A binder for PhnA, an alkylphosphonate utilization operon protein, has to satisfy several kinds of chemistry at once. The site combines a helix rich in glutamates, a loop where a leucine sits directly beside a pair of aspartates, and strands that expose histidine, methionine and phenylalanine. The problem is to cover the greasy parts without burying the neighboring charges unpaired.

The target sequence is: MWSGDDAVQVVVYRLLSKLAMQDQLDMMYLEEETREWAEAGLVLVEIVRDSNGNILEEGDAVSIIKDLPVKGAGFTAKQGTTVKNIRMVLDDATHIQGRVNGTMIFLKTDFLKKL

The starting design, an 85-residue minibinder, is: DDNNEVFAGVRIKDEADVEYAERVKRRLVARAKRRGAKRASVLIIMKEDSDKTKALVKRVYDLFKEALEKNGITANIQIRDEDDQ

This is the structural model for those sequences.
């Protein structure tokens, strides 16, 4: 049986997280289960922008604006390559992830252009 | 197929970043559970090439790997320098 105190803790945790008030968050004591509940409902909305400032969203298509060596995969993602169905990266608005040559790789948004 | 995977990134320089990374780790696991995802990809950016930061990065790597594997989630964790592509 869940108490109303647990629900209040969840709401406060989510609010402090949205306001980026880390000092106050660090002072909260939550049981692990309550913390997991609180974090499961967080929606972190960070605006991801391409090299021209255009907003990128989950599922967009982009092109690569310069050759990018892909460490560990043995290939270079060539300028002009189209990357479809991009994925947002949690808590990192400077990268997206997309498939190039069958491999999912992280790409810096500074080197992408929204199509 | 691509919906069966979740993604997160963290930047590590000092101890405060490790505390933040633990919160990101919990959110990633929660998102994976909510979506029923079986795979997770994590990008760890090492903000300084120092022994201190390398040790913190290894701690974060282990934290993500342990949490993901404990929850039956296959982990792909990449470590890159701040200026890598």
């Amino acid at each position: 049986m869940w108490s109303g105190d647990d629900a209040v803790q969840v709401v406060v945790y989510r609010l402090l997280s949205k306001l980026a008030m880390q000092d106050q968050l660090d002072m909260m004591y939550l049981e692990e289960e309550t913390r997991e509940w609180a974090e499961a409902g967080l929606v972190l909305v960070e605006i991801v922008r391409d090299s021209n400032g255009n907003i990128l969203e989950e599922g967009d298509a982009v092109s690569i604006i310069k050759d990018l060596p892909v460490k560990g995969a043995g290939f270079t993602a060539k300028q002009g390559t189209t990357v479809k169905n991009i994925r947002m990266v949690l808590d990192d608005a400077t990268h997206i992830q997309g498939r190039v040559n069958g491999t999912m790789i992280f790409l810096k948004t500074d080197f992408l252009k929204k199509l | 197929d691509d919906n069966n995977e979740v993604f997160a990134g963290v930047r590590i320089k000092d101890e405060a970043d490790v505390e933040y990374a633990e919160r990101v780790k919990r959110r990633l696991v929660a998102r994976a559970k909510r979506r029923g995802a079986k795979r997770a990809s994590v990008l760890i950016i090492m903000k300084e090439d120092s022994d201190k930061t390398k040790a913190l990065v290894k701690r974060v790597y282990d934290l993500f790997k342990e949490a993901l594997e404990k929850n039956g989630i296959t982990a792909n964790i990449q470590i890159r320098d701040e200026d890598d592509q």

All structures and binding changes here are computed predictions, and none has been measured. At the start, the binder's first strand pairs with the backbone of target Leu90, its first helix runs past target Asp91 and Glu39, and its second and third strands lie over target Phe106. Each new design is made from the current lead, the best one so far, and compared with it.

The first substitution is V24S, in the binder's first helix, where Val24 rests against target Asp91. The variant's predicted engagement with the target intensifies. Ser24 forms a hydrogen bond to Asp91, and the likely benefit is that a carboxylate once faced with hydrocarbon now has a polar partner. This design becomes the current lead.

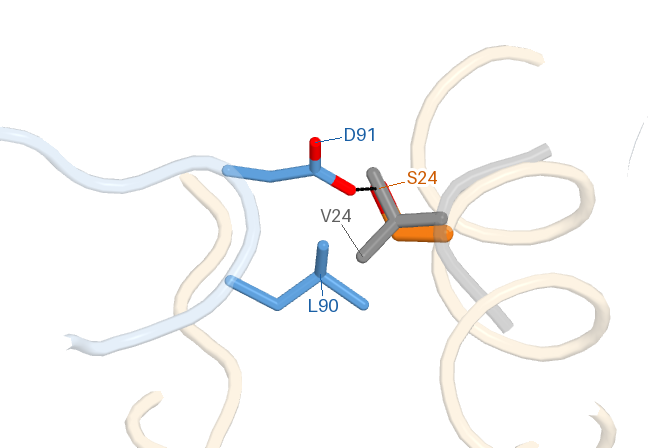
V24S beside target Leu90 and Asp91, with the old side chain in gray, the new one in orange and target residues in blue. In every panel, a dashed line is a polar contact in that particular model; only those that persist from model to model count as bonds in the text.

R35K/D83S changes binder Arg35, a first-helix residue near the similarly charged target Arg87, and binder Asp83, a loop residue with no lasting target contact. With these substitutions, the modelled complex stays about as stable as before. Lys35 still puts a positive charge near Arg87, so any repulsion probably persists, and Ser83 finds no partner. Neither is kept.

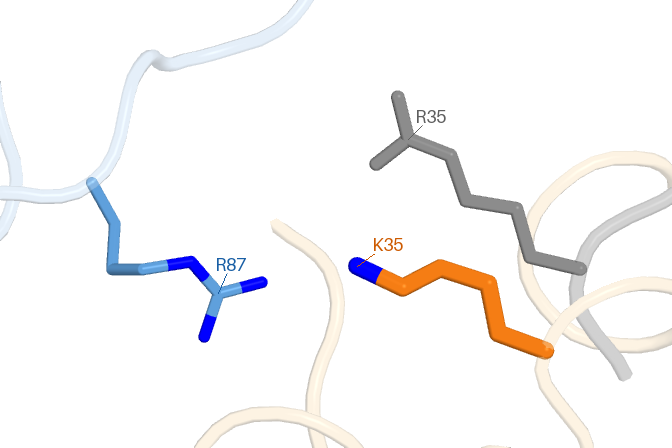
R35K near target Arg87.

V42A shortens a residue in the binder's second strand that only grazes target Phe106. The variant's predicted binding falls far below that of the current lead, and it has no reliable placement on the target. So marginal a contact hardly explains the loss. Valine suits strands better than alanine does, so it may be supporting the binder's own fold.

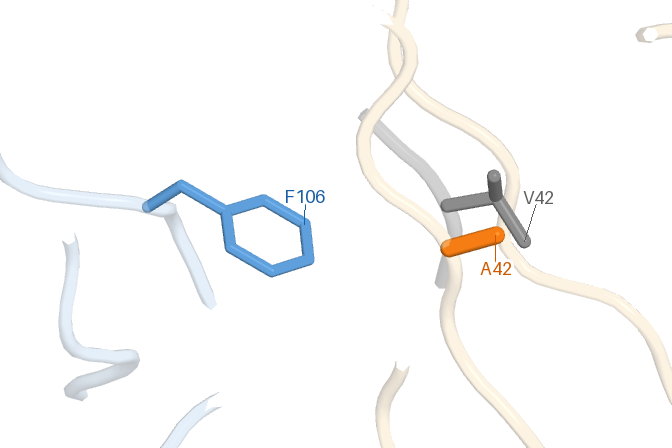
V42A beside target Phe106.

R80W sits in the third strand, where binder Arg80 makes a hydrogen bond to the backbone of target Phe106. Engagement with the target is expected to grow stronger. Trp80 lies against target Phe106 and Lys71, and its broad ring plausibly suits both the phenyl group and the lysine's hydrocarbon stem. Nearby, the backbone of binder Ile79 gains a hydrogen bond to Lys71, while binder Gln85 leaves target Phe111 and bonds to the target backbone at Phe106 and Lys108. R80W is carried forward.

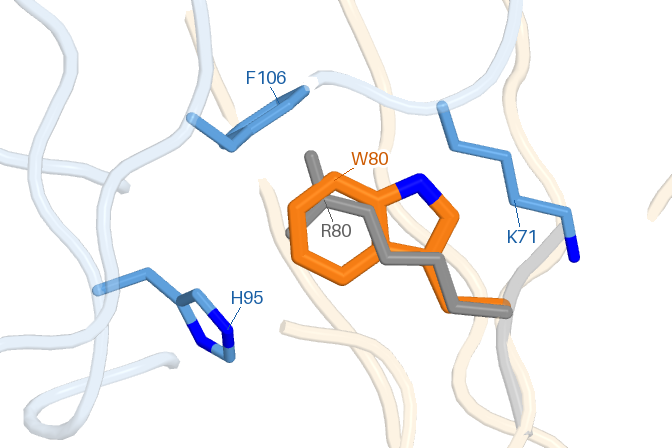
R80W among target Lys71, His95 and Phe106.

G9R adds a long, charged side chain to the first strand, where binder Gly9 pairs backbone to backbone with target Leu90. Owing to G9R, the computed complex weakens sharply, and no convincing bound arrangement emerges. Backbone pairing brings two chains very close, and there is probably no room here for arginine. Glycine stays.

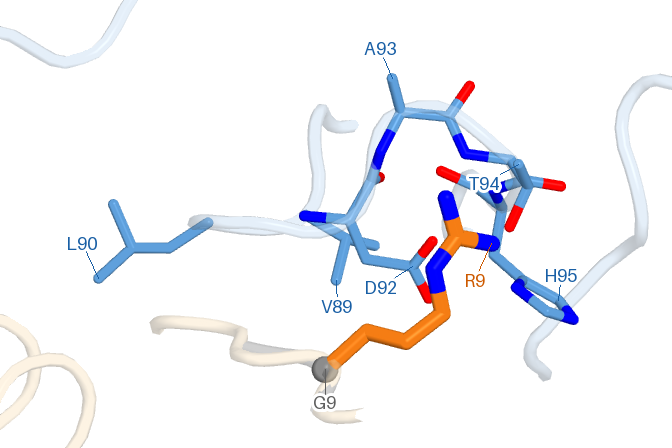
G9R laid onto the current lead's pose, near target Val89, Leu90, Asp92 and His95.

R23E/K70E reverses two of the binder's charges. Arg23, in the first helix, leans on target Glu39, while Lys70, in the second, has no regular contact with the target. In the prediction, this variant badly underperforms the current lead, and its position on the target is uncertain. Repulsion between the new Glu23 and target Glu39 is a reasonable suspect, though the two substitutions cannot be judged separately.

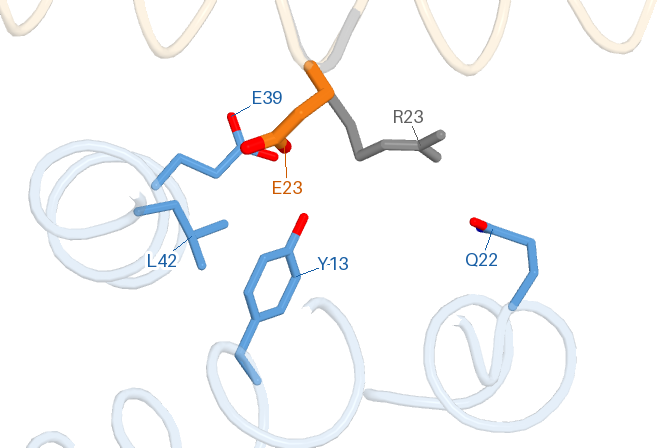
R23E laid onto the current lead's pose, with target Tyr13, Gln22, Glu39 and Leu42.

R26G/I45L alters the first helix and second strand. Binder Arg26 forms a salt bridge with target Glu39 while lying against the target's own Arg35, and binder Ile45 just brushes target His95. Predicted engagement fades drastically, leaving no dependable binding mode. Glycine removes the salt bridge and tends to loosen helices, but the leucine could also contribute to the loss. Both are dropped.

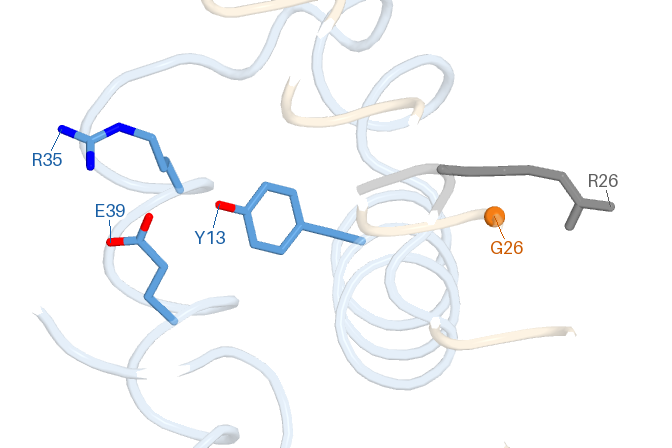
R26G with target Tyr13, Arg35 and Glu39.

A30K enlarges a first-helix residue, binder Ala30, that nestles against target Ala40. With this substitution, the modelled complex weakens. Lys30 does reach a salt bridge with target Glu36, but contacts shift along the helix: binder Glu19 and Arg23 pick up target Gln22 and Leu42 respectively, and binder Arg27 stops resting on target Glu39. The close fit of a small residue seems to be worth more than the added charge pair, and alanine remains.

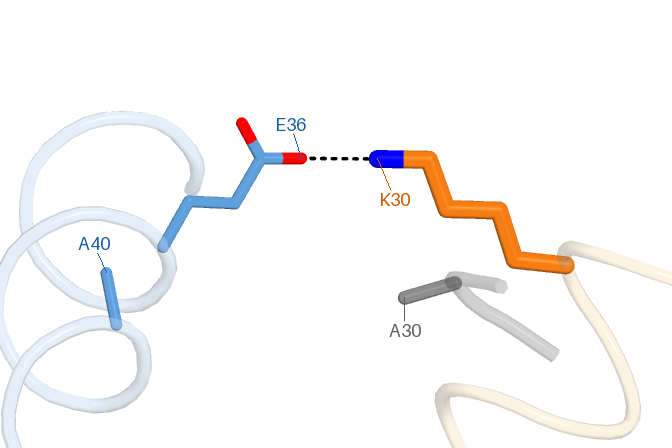
A30K beside target Glu36 and Ala40.

F7L changes the first strand, where binder Phe7 lies across target Arg87, Val89 and Gln97 and pairs with the backbone of target Leu90. The variant's computed binding trails the current lead. Leu7 keeps all of those partners, and the binder's tail even adds contacts with target Lys108 and Phe111, so the contacts do not explain the decline. The substitution is set aside.

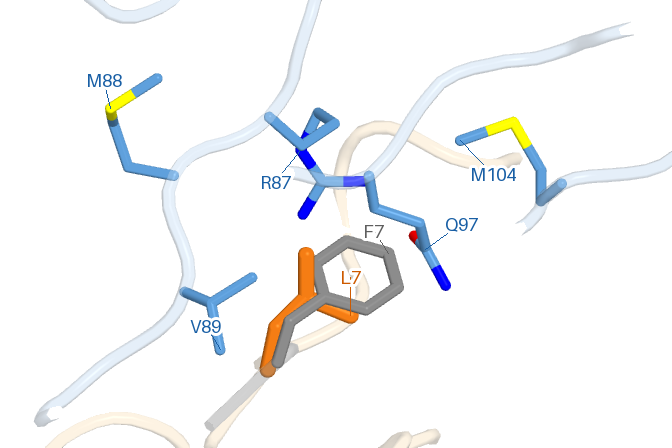
F7L among target Arg87, Val89, Gln97 and Met104.

L28A trims binder Leu28, which reaches from the first helix to the side chain of target Leu90. Engagement is predicted to fall steeply, with no well-defined complex. Alanine is probably too short to cover this hydrophobic spot, and it may also leave a gap within the binder. Leu28 is retained.

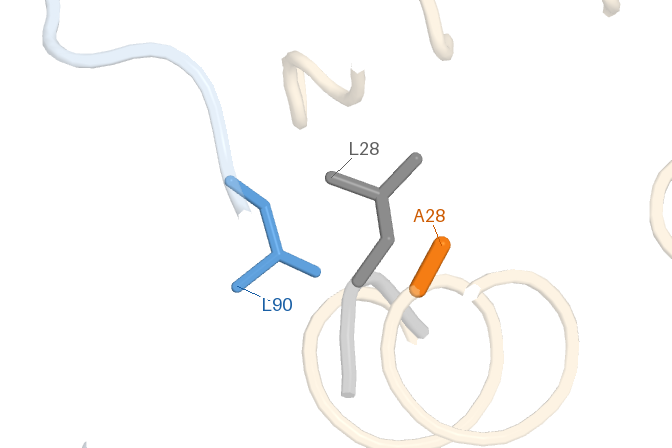
L28A beside target Leu90.

R31L lies about a turn further along the helix, where binder Arg31 makes only glancing contact with target Leu90. Owing to R31L, the predicted complex strengthens. Leu31 has no persistent target contact itself, but its neighbors gain some: binder Arg27 meets target Leu90, binder Ala30 meets target Glu36, and binder Arg35 forms a salt bridge with target Glu58. The benefit therefore looks indirect, perhaps from a better-seated helix. R31L joins V24S and R80W in the current lead.

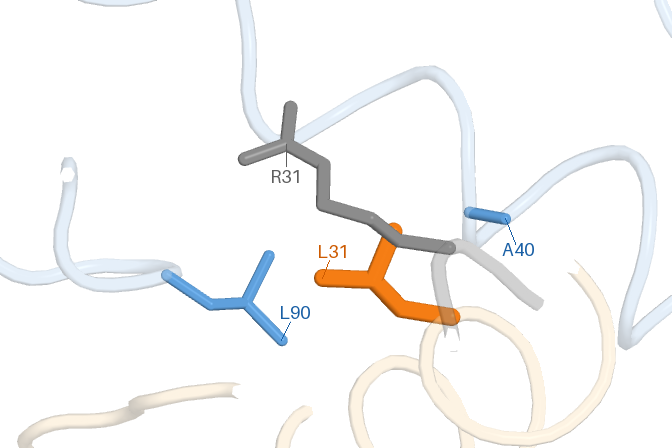
R31L with target Ala40 and Leu90.

L43Y places an aromatic ring in the second strand, where binder Leu43 sits against target His95 and Phe106. The variant's modelled binding falls far short of the current lead. Tyr43 keeps both contacts and adds hydrogen bonds to target Asp92 and His95. Elsewhere, however, binder Arg23 loses target Gln22, binder Arg27 loses target Leu90, and binder Gln78 loses Phe106. The larger side chain may prop the surfaces apart, and it is not adopted.

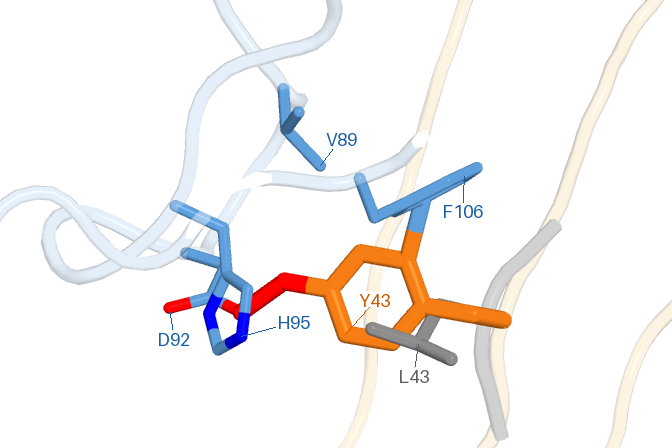
L43Y among target Val89, Asp92, His95 and Phe106.

R26E reverses the charge of binder Arg26, which in the current lead sits close to the positive target Arg35. Expected engagement drops severely, and the binder finds no trustworthy orientation. Although glutamate might seem a natural partner for that arginine, the same target helix carries Glu39, which paired with Arg26 in earlier leads. The acidic surroundings probably matter more, a reading that also fits R26G/I45L. Arginine stays.

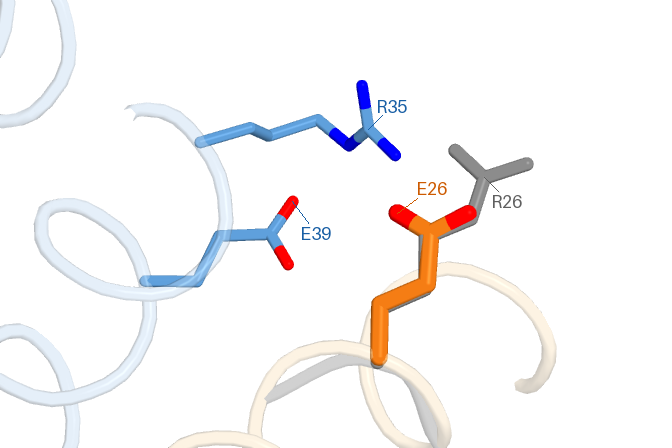
R26E laid onto the current lead's pose, beside target Arg35 and Glu39.

R11H/Y20R replaces binder Arg11, a first-strand residue hydrogen-bonded to target Thr94, and binder Tyr20, a first-helix residue touching target Asp91. With the pair in place, the computed complex becomes stronger. His11 forms a hydrogen bond to target Asp92, Arg20 has no stable partner, and binder Arg23 loses its bond to target Gln22. The histidine's bond may help, as may a positive charge at position 20 in the vicinity of the acidic loop, but neither substitution can take the credit alone. Both are carried forward.

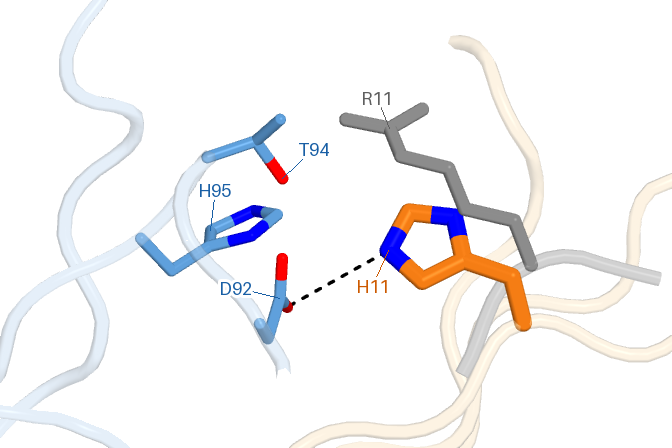
R11H near target Asp92, Thr94 and His95.

F7I returns to binder Phe7, which now touches target Met104 as well as Arg87, Val89 and Gln97. The variant's predicted binding parallels the current lead. Ile7 preserves the backbone pairing with target Leu90 and trades Met104 for target Phe106. Binder His11 also settles against target Asp92, while binder Arg34 approaches the like charge of target Arg14. An aromatic ring appears dispensable here, though it is unclear why isoleucine fares better than leucine did in an earlier lead. Phe7 is kept.

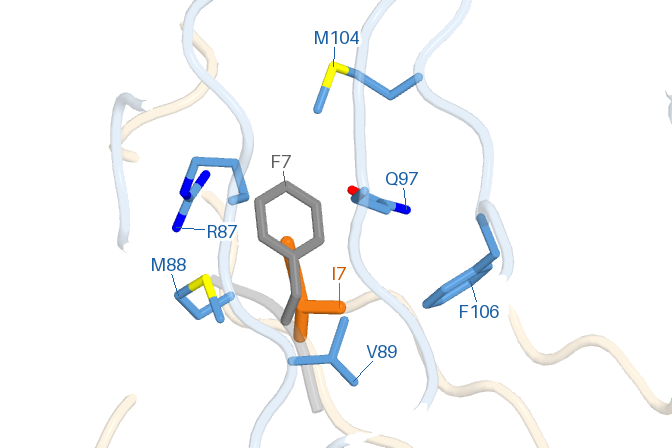
F7I among target Arg87, Val89, Gln97, Met104 and Phe106.

Q78W puts another tryptophan in the third strand, where binder Gln78 rests on target Phe106. Modelled engagement with the target fades. Trp78 touches target Ile105 as well as Phe106, and binder Trp80 bonds to the backbone of target Lys71. But binder Ile79 and Gln85 lose the hydrogen bonds that arrived with R80W, and Gln85 returns to target Phe111. The extra bulk seems to disturb a useful arrangement, so the current lead stands.

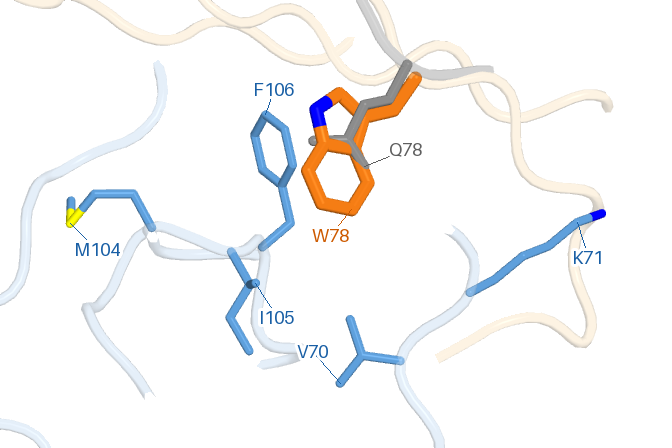
Q78W with target Lys71, Met104, Ile105 and Phe106.

D81N removes the charge from binder Asp81, a third-strand residue that only skims target Lys71. After this substitution, the complex is predicted to hold much as before. Asn81 makes no consistent target contact, although binder Asp2 now touches target Met104. The charge at position 81 probably contributes little, and the change is not kept.

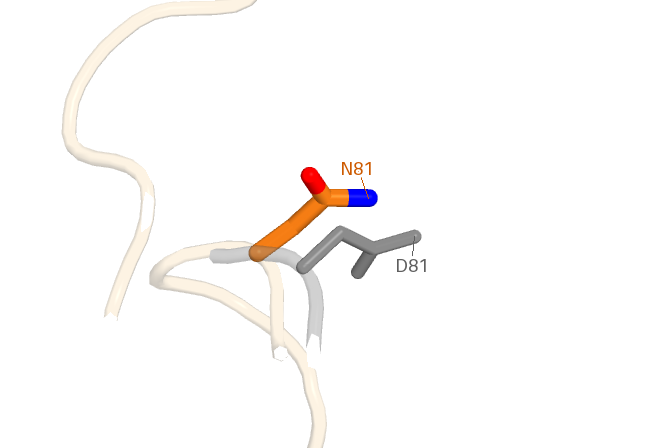
D81N, with no target residue close enough to be drawn.

F7P/R35L replaces binder Phe7, on its patch around target Val89, and binder Arg35, near the positive target Arg87. The variant's computed binding roughly matches the current lead. Pro7 keeps the backbone bond to target Leu90, presumably through its carbonyl, and exchanges target Met104 for Phe106. Leu35 removes the like-charge pairing but gains no partner. Binder Asp2, His11 and Arg23 add contacts, while binder Gln78 leaves Phe106 and binder Gln85 loses its bonds to the target backbone. Gains and losses may cancel, and neither substitution is adopted.

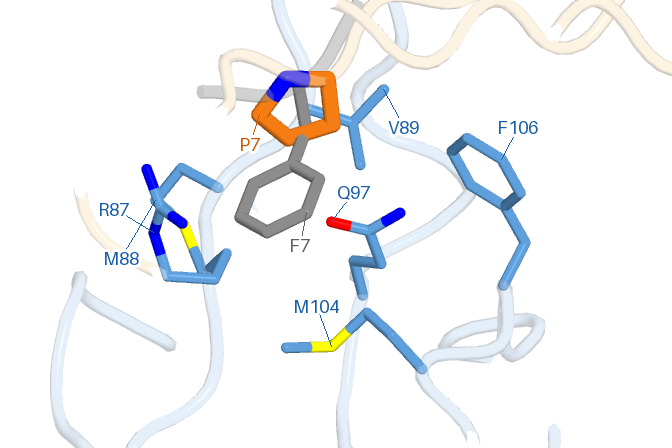
F7P among target Arg87, Val89, Gln97, Met104 and Phe106.

The best design overall is R11H/Y20R/V24S/R31L/R80W. Its interface is modelled with confidence, and it is predicted to bind far better than the starting design.

Its sequence is: DDNNEVFAGVHIKDEADVERAERSKRRLVALAKRRGAKRASVLIIMKEDSDKTKALVKRVYDLFKEALEKNGITANIQIWDEDDQ

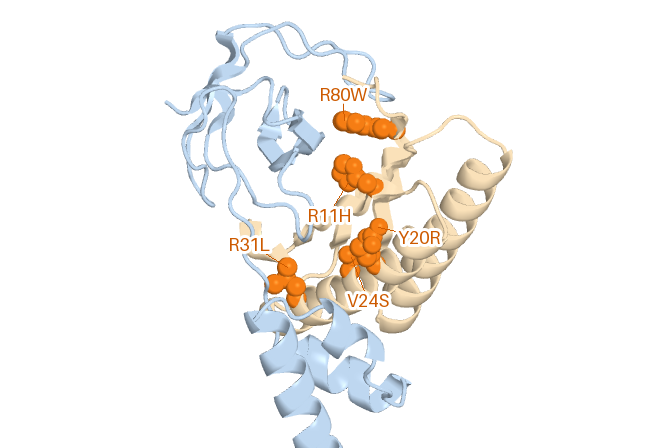
The whole final complex, with the target in pale blue, the binder in pale orange and the side chains that differ from the start as orange spheres.

The predictions favor a binder that fits closely around the target loop holding Leu90, Asp91 and Asp92. Binder positions 7 and 9 supply backbone pairing, with glycine favored at 9. Position 7 accepts phenylalanine or isoleucine, and proline at least alongside R35L, but does less well with leucine. Binder Leu28 covers target Leu90, while a small hydrogen-bonding residue at binder position 24 and a salt bridge from binder Arg27 serve target Asp91. The binder's His11 and Arg20 are favored as a pair, and its Leu31 and Val42 seem to help indirectly.

Around target Phe106, the predictions favor leucine at binder position 43, a large aromatic at 80 and glutamine over tryptophan at 78. Facing the target's acidic helix, they favor arginine at binder position 26, probably also at 23, and a small alanine at 30. The things to avoid are negative charge opposite target Glu39, trimming binder Leu28 or Val42 to alanine, and extra bulk at binder positions 9, 30, 43 and 78, even where the larger side chain offers a new contact.